Designing a minibinder against a RidA family protein

How do you grip a surface whose nonpolar side chains are mostly small and whose polar ones would happily stay in water? Our target, a RidA family protein from Pseudomonadota, poses that problem. Its site is largely helical, with alanines lying among amides and charged groups beside a short loop. A binder must cover the nonpolar patches and compensate any polar group it buries.

The target sequence: MSAKPPLSPARVVGNLVFTSGQLARGADGAIVAGGIEAQAKQVMANLAEVLADNGCTPADVVKVTAWLTDASYGAAFNAAYREVFGEPYPARSTVVSGLLAPDALIEVEAIALKP

The starting binder, 92 residues long: SLTPREILRKVLNASVLAGNTTKEGEGFYELNRVVLASEKGDKEKLAEAKKNKDKKVKDFEDFAKEATKKIDSPEFKKMLKKLAKVMDKLLN

Predicted structure:
Amino acid sequence: MSAKPPLSPARVVGNLVFTSGQLARGADGAIVAGGIEAQAKQVMANLAEVLADNGCTPADVVKVTAWLTDASYGAAFNAAYREVFGEPYPARSTVVSGLLAPDALIEVEAIALKP
Amino acid sequence: SLTPREILRKVLNASVLAGNTTKEGEGFYELNRVVLASEKGDKEKLAEAKKNKDKKVKDFEDFAKEATKKIDSPEFKKMLKKLAKVMDKLLN
């Protein structure tokens, strides 16, 4: 039985919540099918779960960092992002990078301020 | 059987996938905070939540109504009914 990865889903320091990077894992733990459109939605849902586990909503998020494996994925990411976040939007960094998990096209982390 | 937090996670995940997360989700997040307070034994937060129980009930009912418009699933509706019972137990 392999060891669990050496990370927490989130860490709380004072009123700040720092999430680990979320991948597009579905209920079975695998990266969901359907390409960037499906993965972006699933990443945002998984991020929302981690925030909720710490008493936060997406409205509490002050910073988002996103990694996309291809620059062409920006539009699909923004579409899923708008479904979850509203004004005032979090500060955001979005970059192109390889990801360690096979089949992953997107990874997103957030910093939230607990209410 | 699933714990209240596991039900909350499943409902939230399904709702976000269906595009129902911001203002429509307020009733969900209010209940989620009540469940977290209960699990932590935070008597002050629970007492405060009971002061506003009629609003929290209304907000959750509004959330559930909007979510079932987007998610036509007997399983999802069953989870919402379980959450309504959890809310009643914790706020009464």

On the target, A45, A48 and A52 run alongside K41, Q42, N46 and the acidic E49 and D53, with the G55 to T57 loop, P58, E83 and V84 nearby. The binder meets them with its first two helices. All structures and binding effects here come from computation, and none has been measured. Each mutant is built on, and compared with, the best design so far, which we call the parent sequence.

Mutant 1. N13Q/E30D appears beneficial to predicted binding. Binder Q13 keeps the asparagine's hydrogen bonds to target Q42, N46 and E49, while its packing shifts from E49 to A45. The extra methylene may let it cover that alanine and still satisfy its polar partners. Binder position 30 makes no lasting contact either way, so Q13 is the likelier cause, though it is not tested alone. Both substitutions enter the parent sequence.

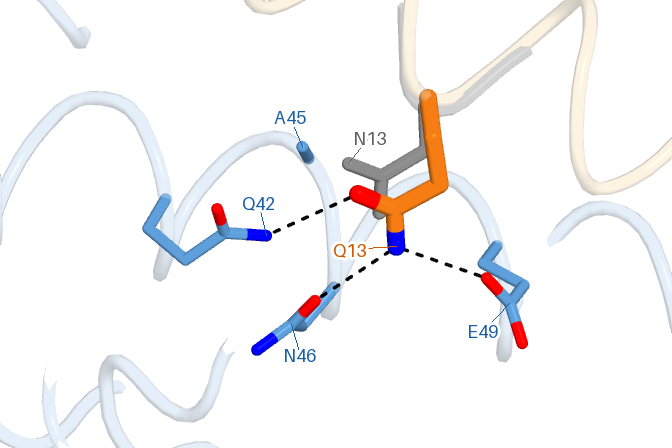
N13Q near target Q42, A45, N46 and E49, with the old side chain gray, the new one orange and target residues blue. Throughout, dashed lines are the polar contacts of just the one model drawn; the description keeps to bonds found in a majority of the models.

Mutant 2. Under R9K/Y29Q, the modelled interface becomes much weaker. Binder K9 preserves the arginine's salt bridge to target D53 and its contact with E49. The visible loss is at binder position 29, where tyrosine lies against target T57 and P58 but glutamine reaches only T57. Aromatic rings stack well on proline, and a flexible amide is probably a poor replacement.

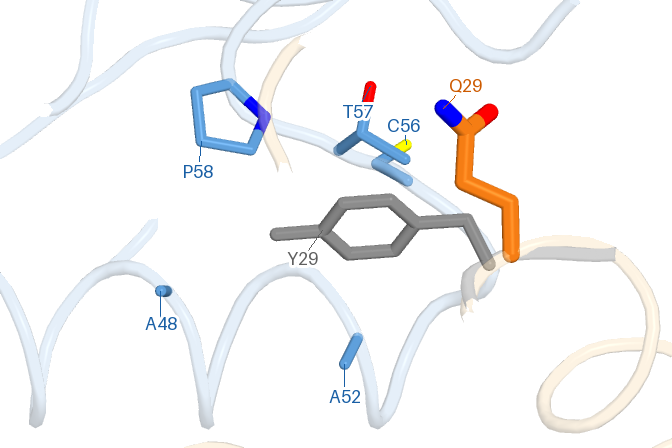
Y29Q beside target A52, T57 and P58.

Mutant 3. For the Y29F/N32A variant, predicted binding deteriorates sharply. Binder F29 keeps target T57 and P58 and adds A52, so the ring still fits. Binder A32, however, cannot make the asparagine's hydrogen bond to the backbone of target A52. That lost bond may be the cost, or the missing tyrosine hydroxyl may matter too; new contacts elsewhere do not compensate.

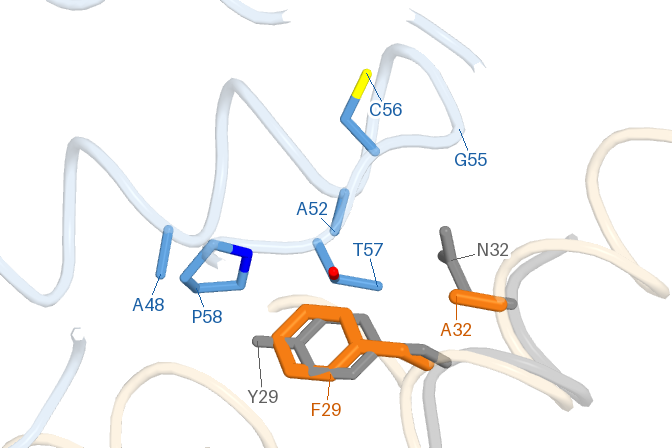
Y29F and N32A near target A52, G55, T57 and P58.

Mutant 4. Against the parent sequence, R5K/L17M/Y29F is predicted to give a poorer binder. Binder M17 covers target K41, Q42 and A45 as leucine does, and F29 retains T57 and P58. Binder K5, though, only grazes target D53, where arginine forms a salt bridge. Lysine has the charge but lacks the reach and broad hydrogen-bonding edge of arginine, which may explain the decline.

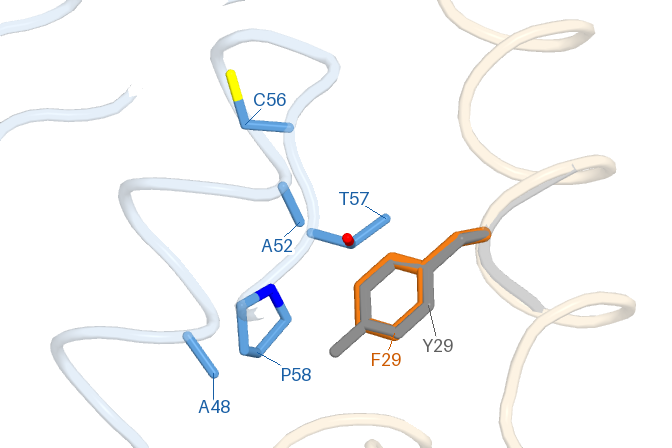
Y29F beside target A52, T57 and P58.

Mutant 5. R5K/R33F appears strongly detrimental to computed binding. Again lysine at binder position 5 gives up the salt bridge to target D53. Binder R33 rests against target G55, whereas phenylalanine finds no stable partner. Both positions let go of the target, so we cannot divide the blame.

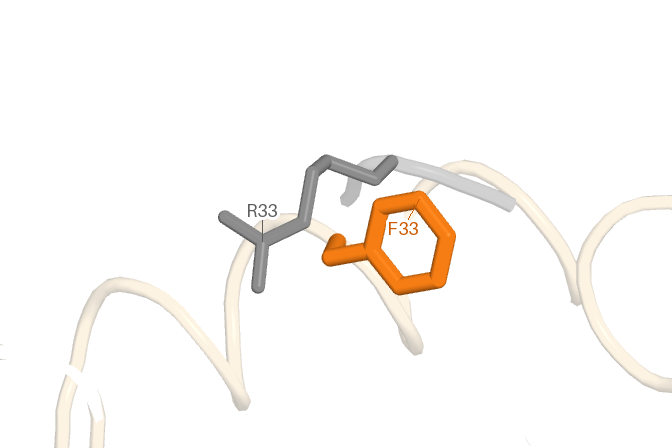
R33F, with the old binder laid onto the new pose and no target residue close enough to draw.

Mutant 6. With L17Y/L36F/K40R, the interface is expected to weaken greatly. Binder Y17 still meets target K41 and Q42 but loses A45, suggesting that the ring cannot settle where branched leucine does. Binder position 36 stays marginal, and R40 no longer sits near the like charge of target K114. Any relief from that is evidently not enough.

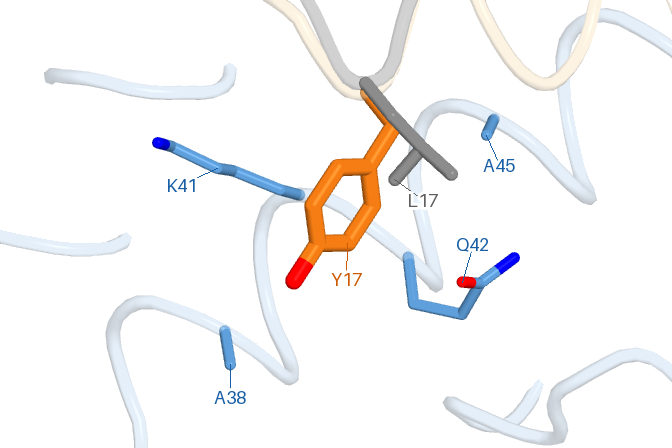
L17Y near target K41, Q42 and A45.

Mutant 7. For R9V/L36H, modelled binding falls steeply. Binder V9 still touches target E49, but a short, neutral side chain cannot keep the arginine's salt bridge to D53. Binder H36 sits more closely against target N54 and G55 than leucine does. That added contact seems a poor trade for the charge pair.

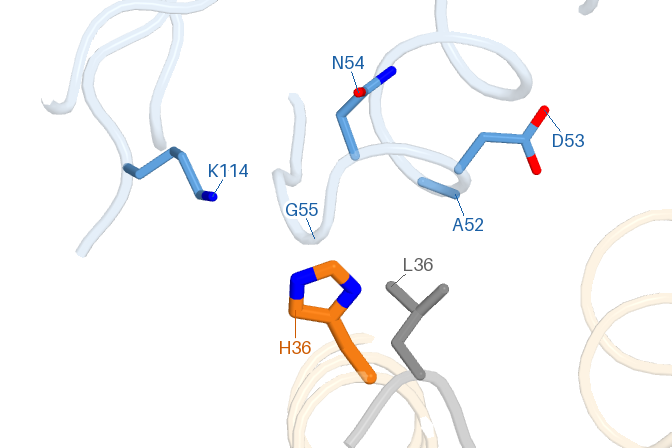
L36H near target D53, N54, G55 and K114.

Mutant 8. K10P/N20L/K56Y is predicted to make a better binder than the parent sequence. Binder positions 10 and 56 have no persistent target contact before or after, and L20, in the loop between the binding helices, merely brushes target E83. The gains lie elsewhere: binder T22 now meets target P58, and binder Y29 reaches target A52. Perhaps the second helix seats differently, but the contacts do not tell us which substitution is responsible. All three join the parent sequence.

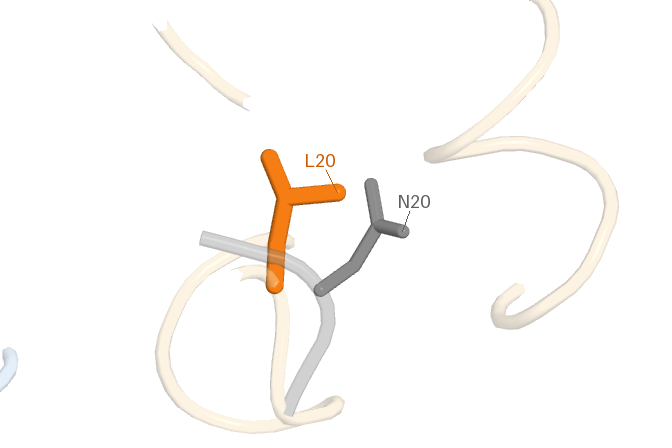
N20L, with no target residue close enough to draw.

Mutant 9. R5N/T22W/Y29Q appears severely detrimental to predicted binding, and the binder cannot be placed reliably. In the parent sequence, R5 pairs with target D53, T22 touches target P58 and hydrogen-bonds to the V84 backbone, and Y29 covers target A52, T57 and P58. Removing the charge and the ring while forcing tryptophan into a threonine's space plausibly disrupts the whole arrangement.

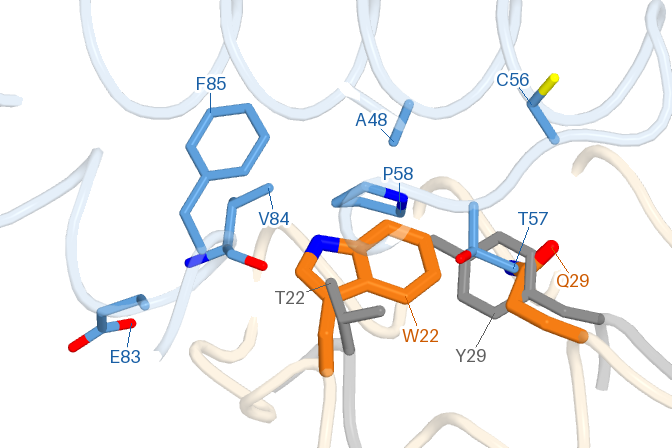
T22W and Y29Q near target T57, P58, E83 and V84.

Mutant 10. Under L17S/Y29N, the computed interface becomes far weaker. Binder S17 hardly reaches target K41 and A45 and loses Q42, while N29 keeps T57 but surrenders A52 and P58. Binder V16 and T22 also lose contacts. New polar interactions with target D53 and D60 apparently cannot replace the lost nonpolar cover.

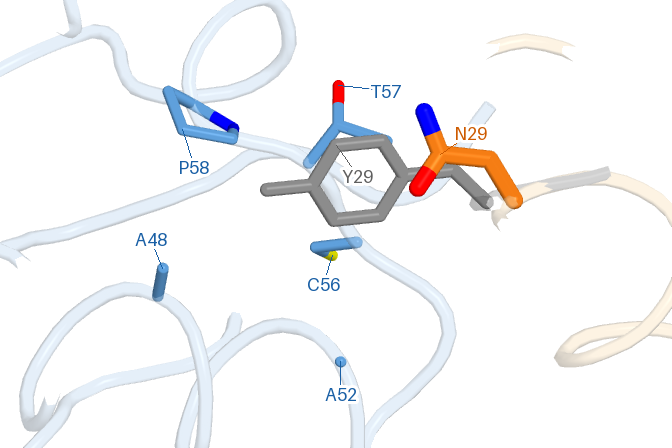
Y29N beside target A52, T57 and P58.

Mutant 11. For the L17A/L20G variant, predicted binding worsens greatly. Alanine at binder position 17 is nonpolar, yet it leaves target Q42 and A45 and only skims K41, so size seems to matter. Binder G20 drops the faint contact with target E83 and may loosen the loop. Binder Y29 also slips off target A52, and R33 off target G55.

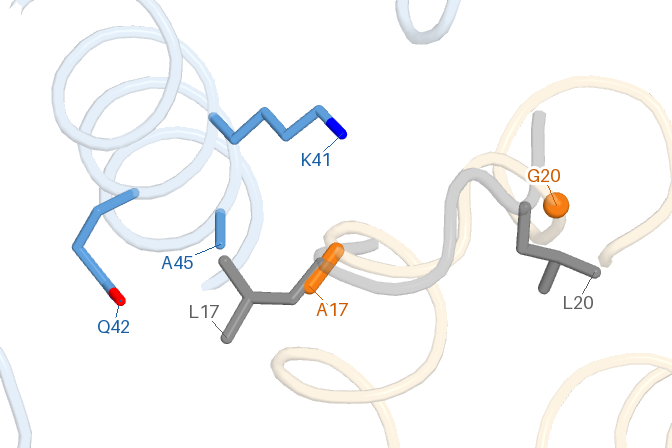
L17A and L20G, with target K41, Q42 and A45.

Mutant 12. Relative to the parent sequence, V16P/L17K is expected to bind far more poorly. Binder P16 keeps target A45 but loses M44, and proline may distort the helix here. Binder K17 trades leucine's packing for a hydrogen bond to target Q42 and brings positive charge toward K41. Both changes plausibly erode the same nonpolar patch.

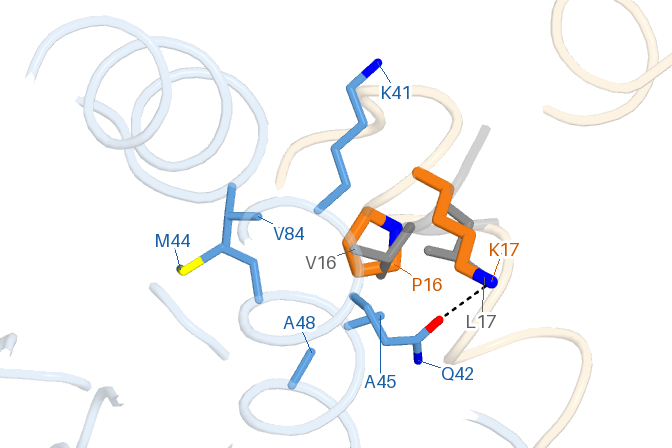
V16P and L17K near target K41, Q42, M44 and A45.

Mutant 13. R33Y/L36F appears inconsequential for predicted binding. Binder Y33 abandons the arginine's packing and backbone hydrogen bond at target G55, while F36 settles against target D53, N54 and G55, which leucine only skirts. Gain and loss may cancel, or neither may matter much. We keep the parent sequence.

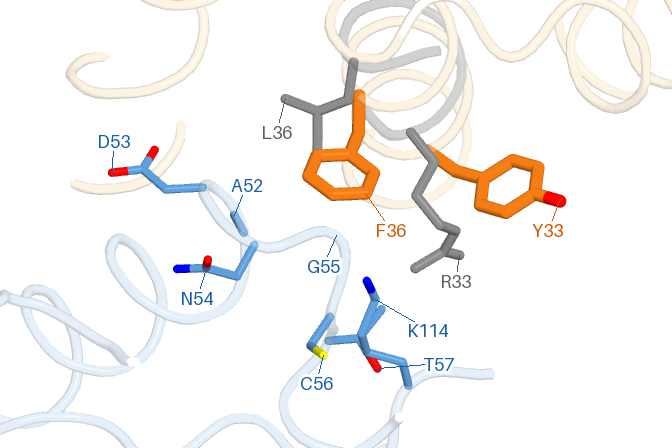
L36F and R33Y near target D53, N54, G55 and T57.

Mutant 14. Under R9P/R33Y, the modelled interface weakens drastically. Binder P9 retains contact with target E49 but loses the salt bridge to D53, and may strain its helix. Binder Y33 again leaves target G55. Since R33Y is tolerated in mutant 13, suspicion falls on R9P, although F36 is not here to compensate.

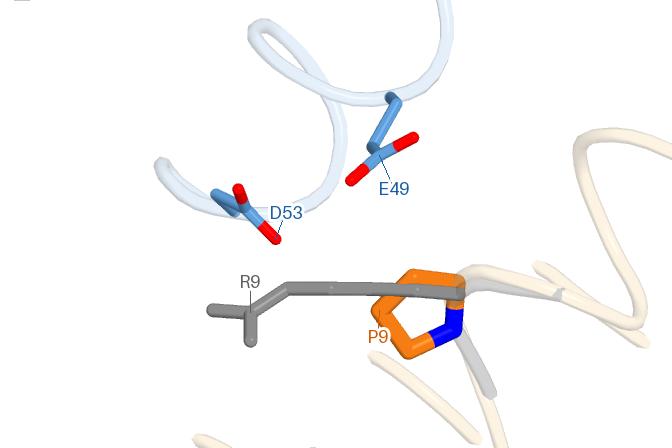
R9P beside target E49 and D53.

Mutant 15. For Q13N/T22S, computed binding deteriorates a great deal. Binder N13 retains glutamine's contacts with target Q42, A45, N46 and E49, so these do not explain the drop. Binder S22 keeps the hydrogen bond to the target V84 backbone but, lacking threonine's methyl group, loses P58. Binder L12, V16 and Y29 each lose some packing too, suggesting that these small trims shift the overall fit.

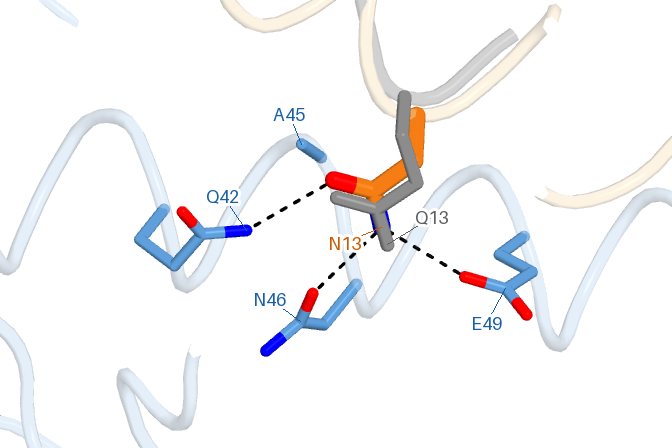
Q13N among target Q42, A45, N46 and E49.

Mutant 16. Against the parent sequence, Q13L/T21K/R33T is predicted to yield a much poorer binder, with no dependable binding geometry. Leucine cannot supply binder Q13's hydrogen bonds to target Q42, N46 and E49, and covering those groups without a partner would be costly. That is a likely cause, but the mutant also replaces binder T21, at the fringe of target E83, and R33, which holds target G55.

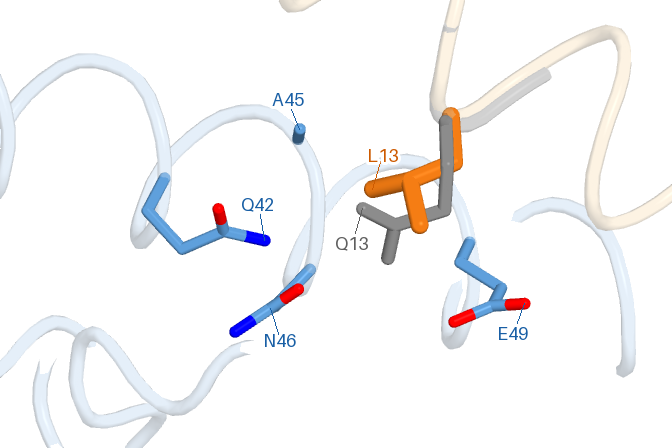
Q13L with target Q42, A45, N46 and E49.

Mutant 17. G19D/T21I/R33W appears detrimental to predicted binding. Binder G19 and T21 only graze target E83. Now D19 forms a salt bridge with target K41 but also presses against the negative E83, and I21 meets target V84. Binder W33 loses target G55, while L17, T22 and Y29 each shed packing. Repulsion and disturbed seating may outweigh the new contacts.

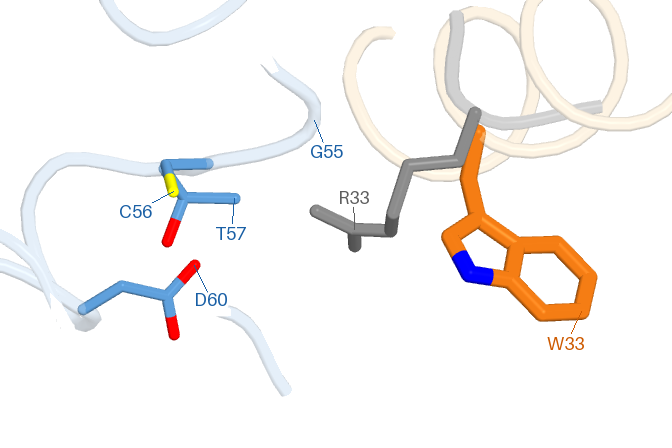
R33W near target G55, C56, T57 and D60.

The best design overall is therefore mutant 8, which carries K10P/N13Q/N20L/E30D/K56Y. It has a confidently modelled interface and is predicted to bind far better than the starting binder.

Its sequence: SLTPREILRPVLQASVLAGLTTKEGEGFYDLNRVVLASEKGDKEKLAEAKKNKDKYVKDFEDFAKEATKKIDSPEFKKMLKKLAKVMDKLLN

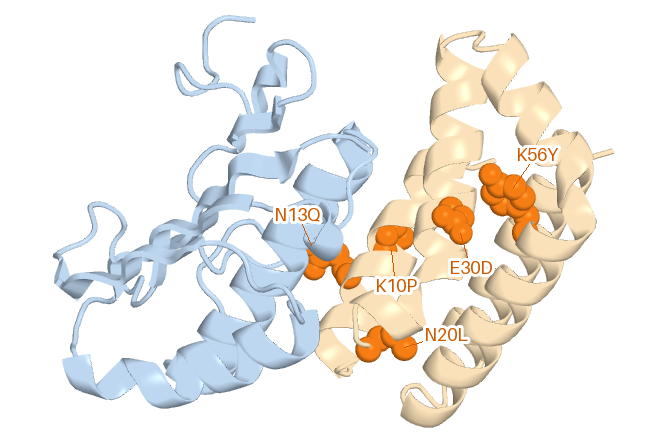
The final complex, with the target pale blue, the binder pale orange and side chains that differ from the start as orange spheres.

So what does this target want? Substitutions always come in groups here, so each preference is an inference. On the binder's first helix, the predictions favor arginines at 5 and 9 for target D53, and an amide at 13, preferably glutamine, for target Q42, N46 and E49. Around these they favor aliphatic side chains: binder L12 over target A48, V16 over M44 and A45, and L17 over K41, Q42 and A45.

On the second helix, they favor threonine at 22 and tyrosine at 29 against target P58, with asparagine at 32 bonding to the target A52 backbone. Binder R33 holds target G55, though tyrosine is tolerated there alongside F36. They disfavor small, charged or aromatic residues at binder position 17, amides in place of the ring at 29, and loss of the D53 salt bridges or the polar group at 13. New contacts that come at the expense of these generally bring no predicted gain.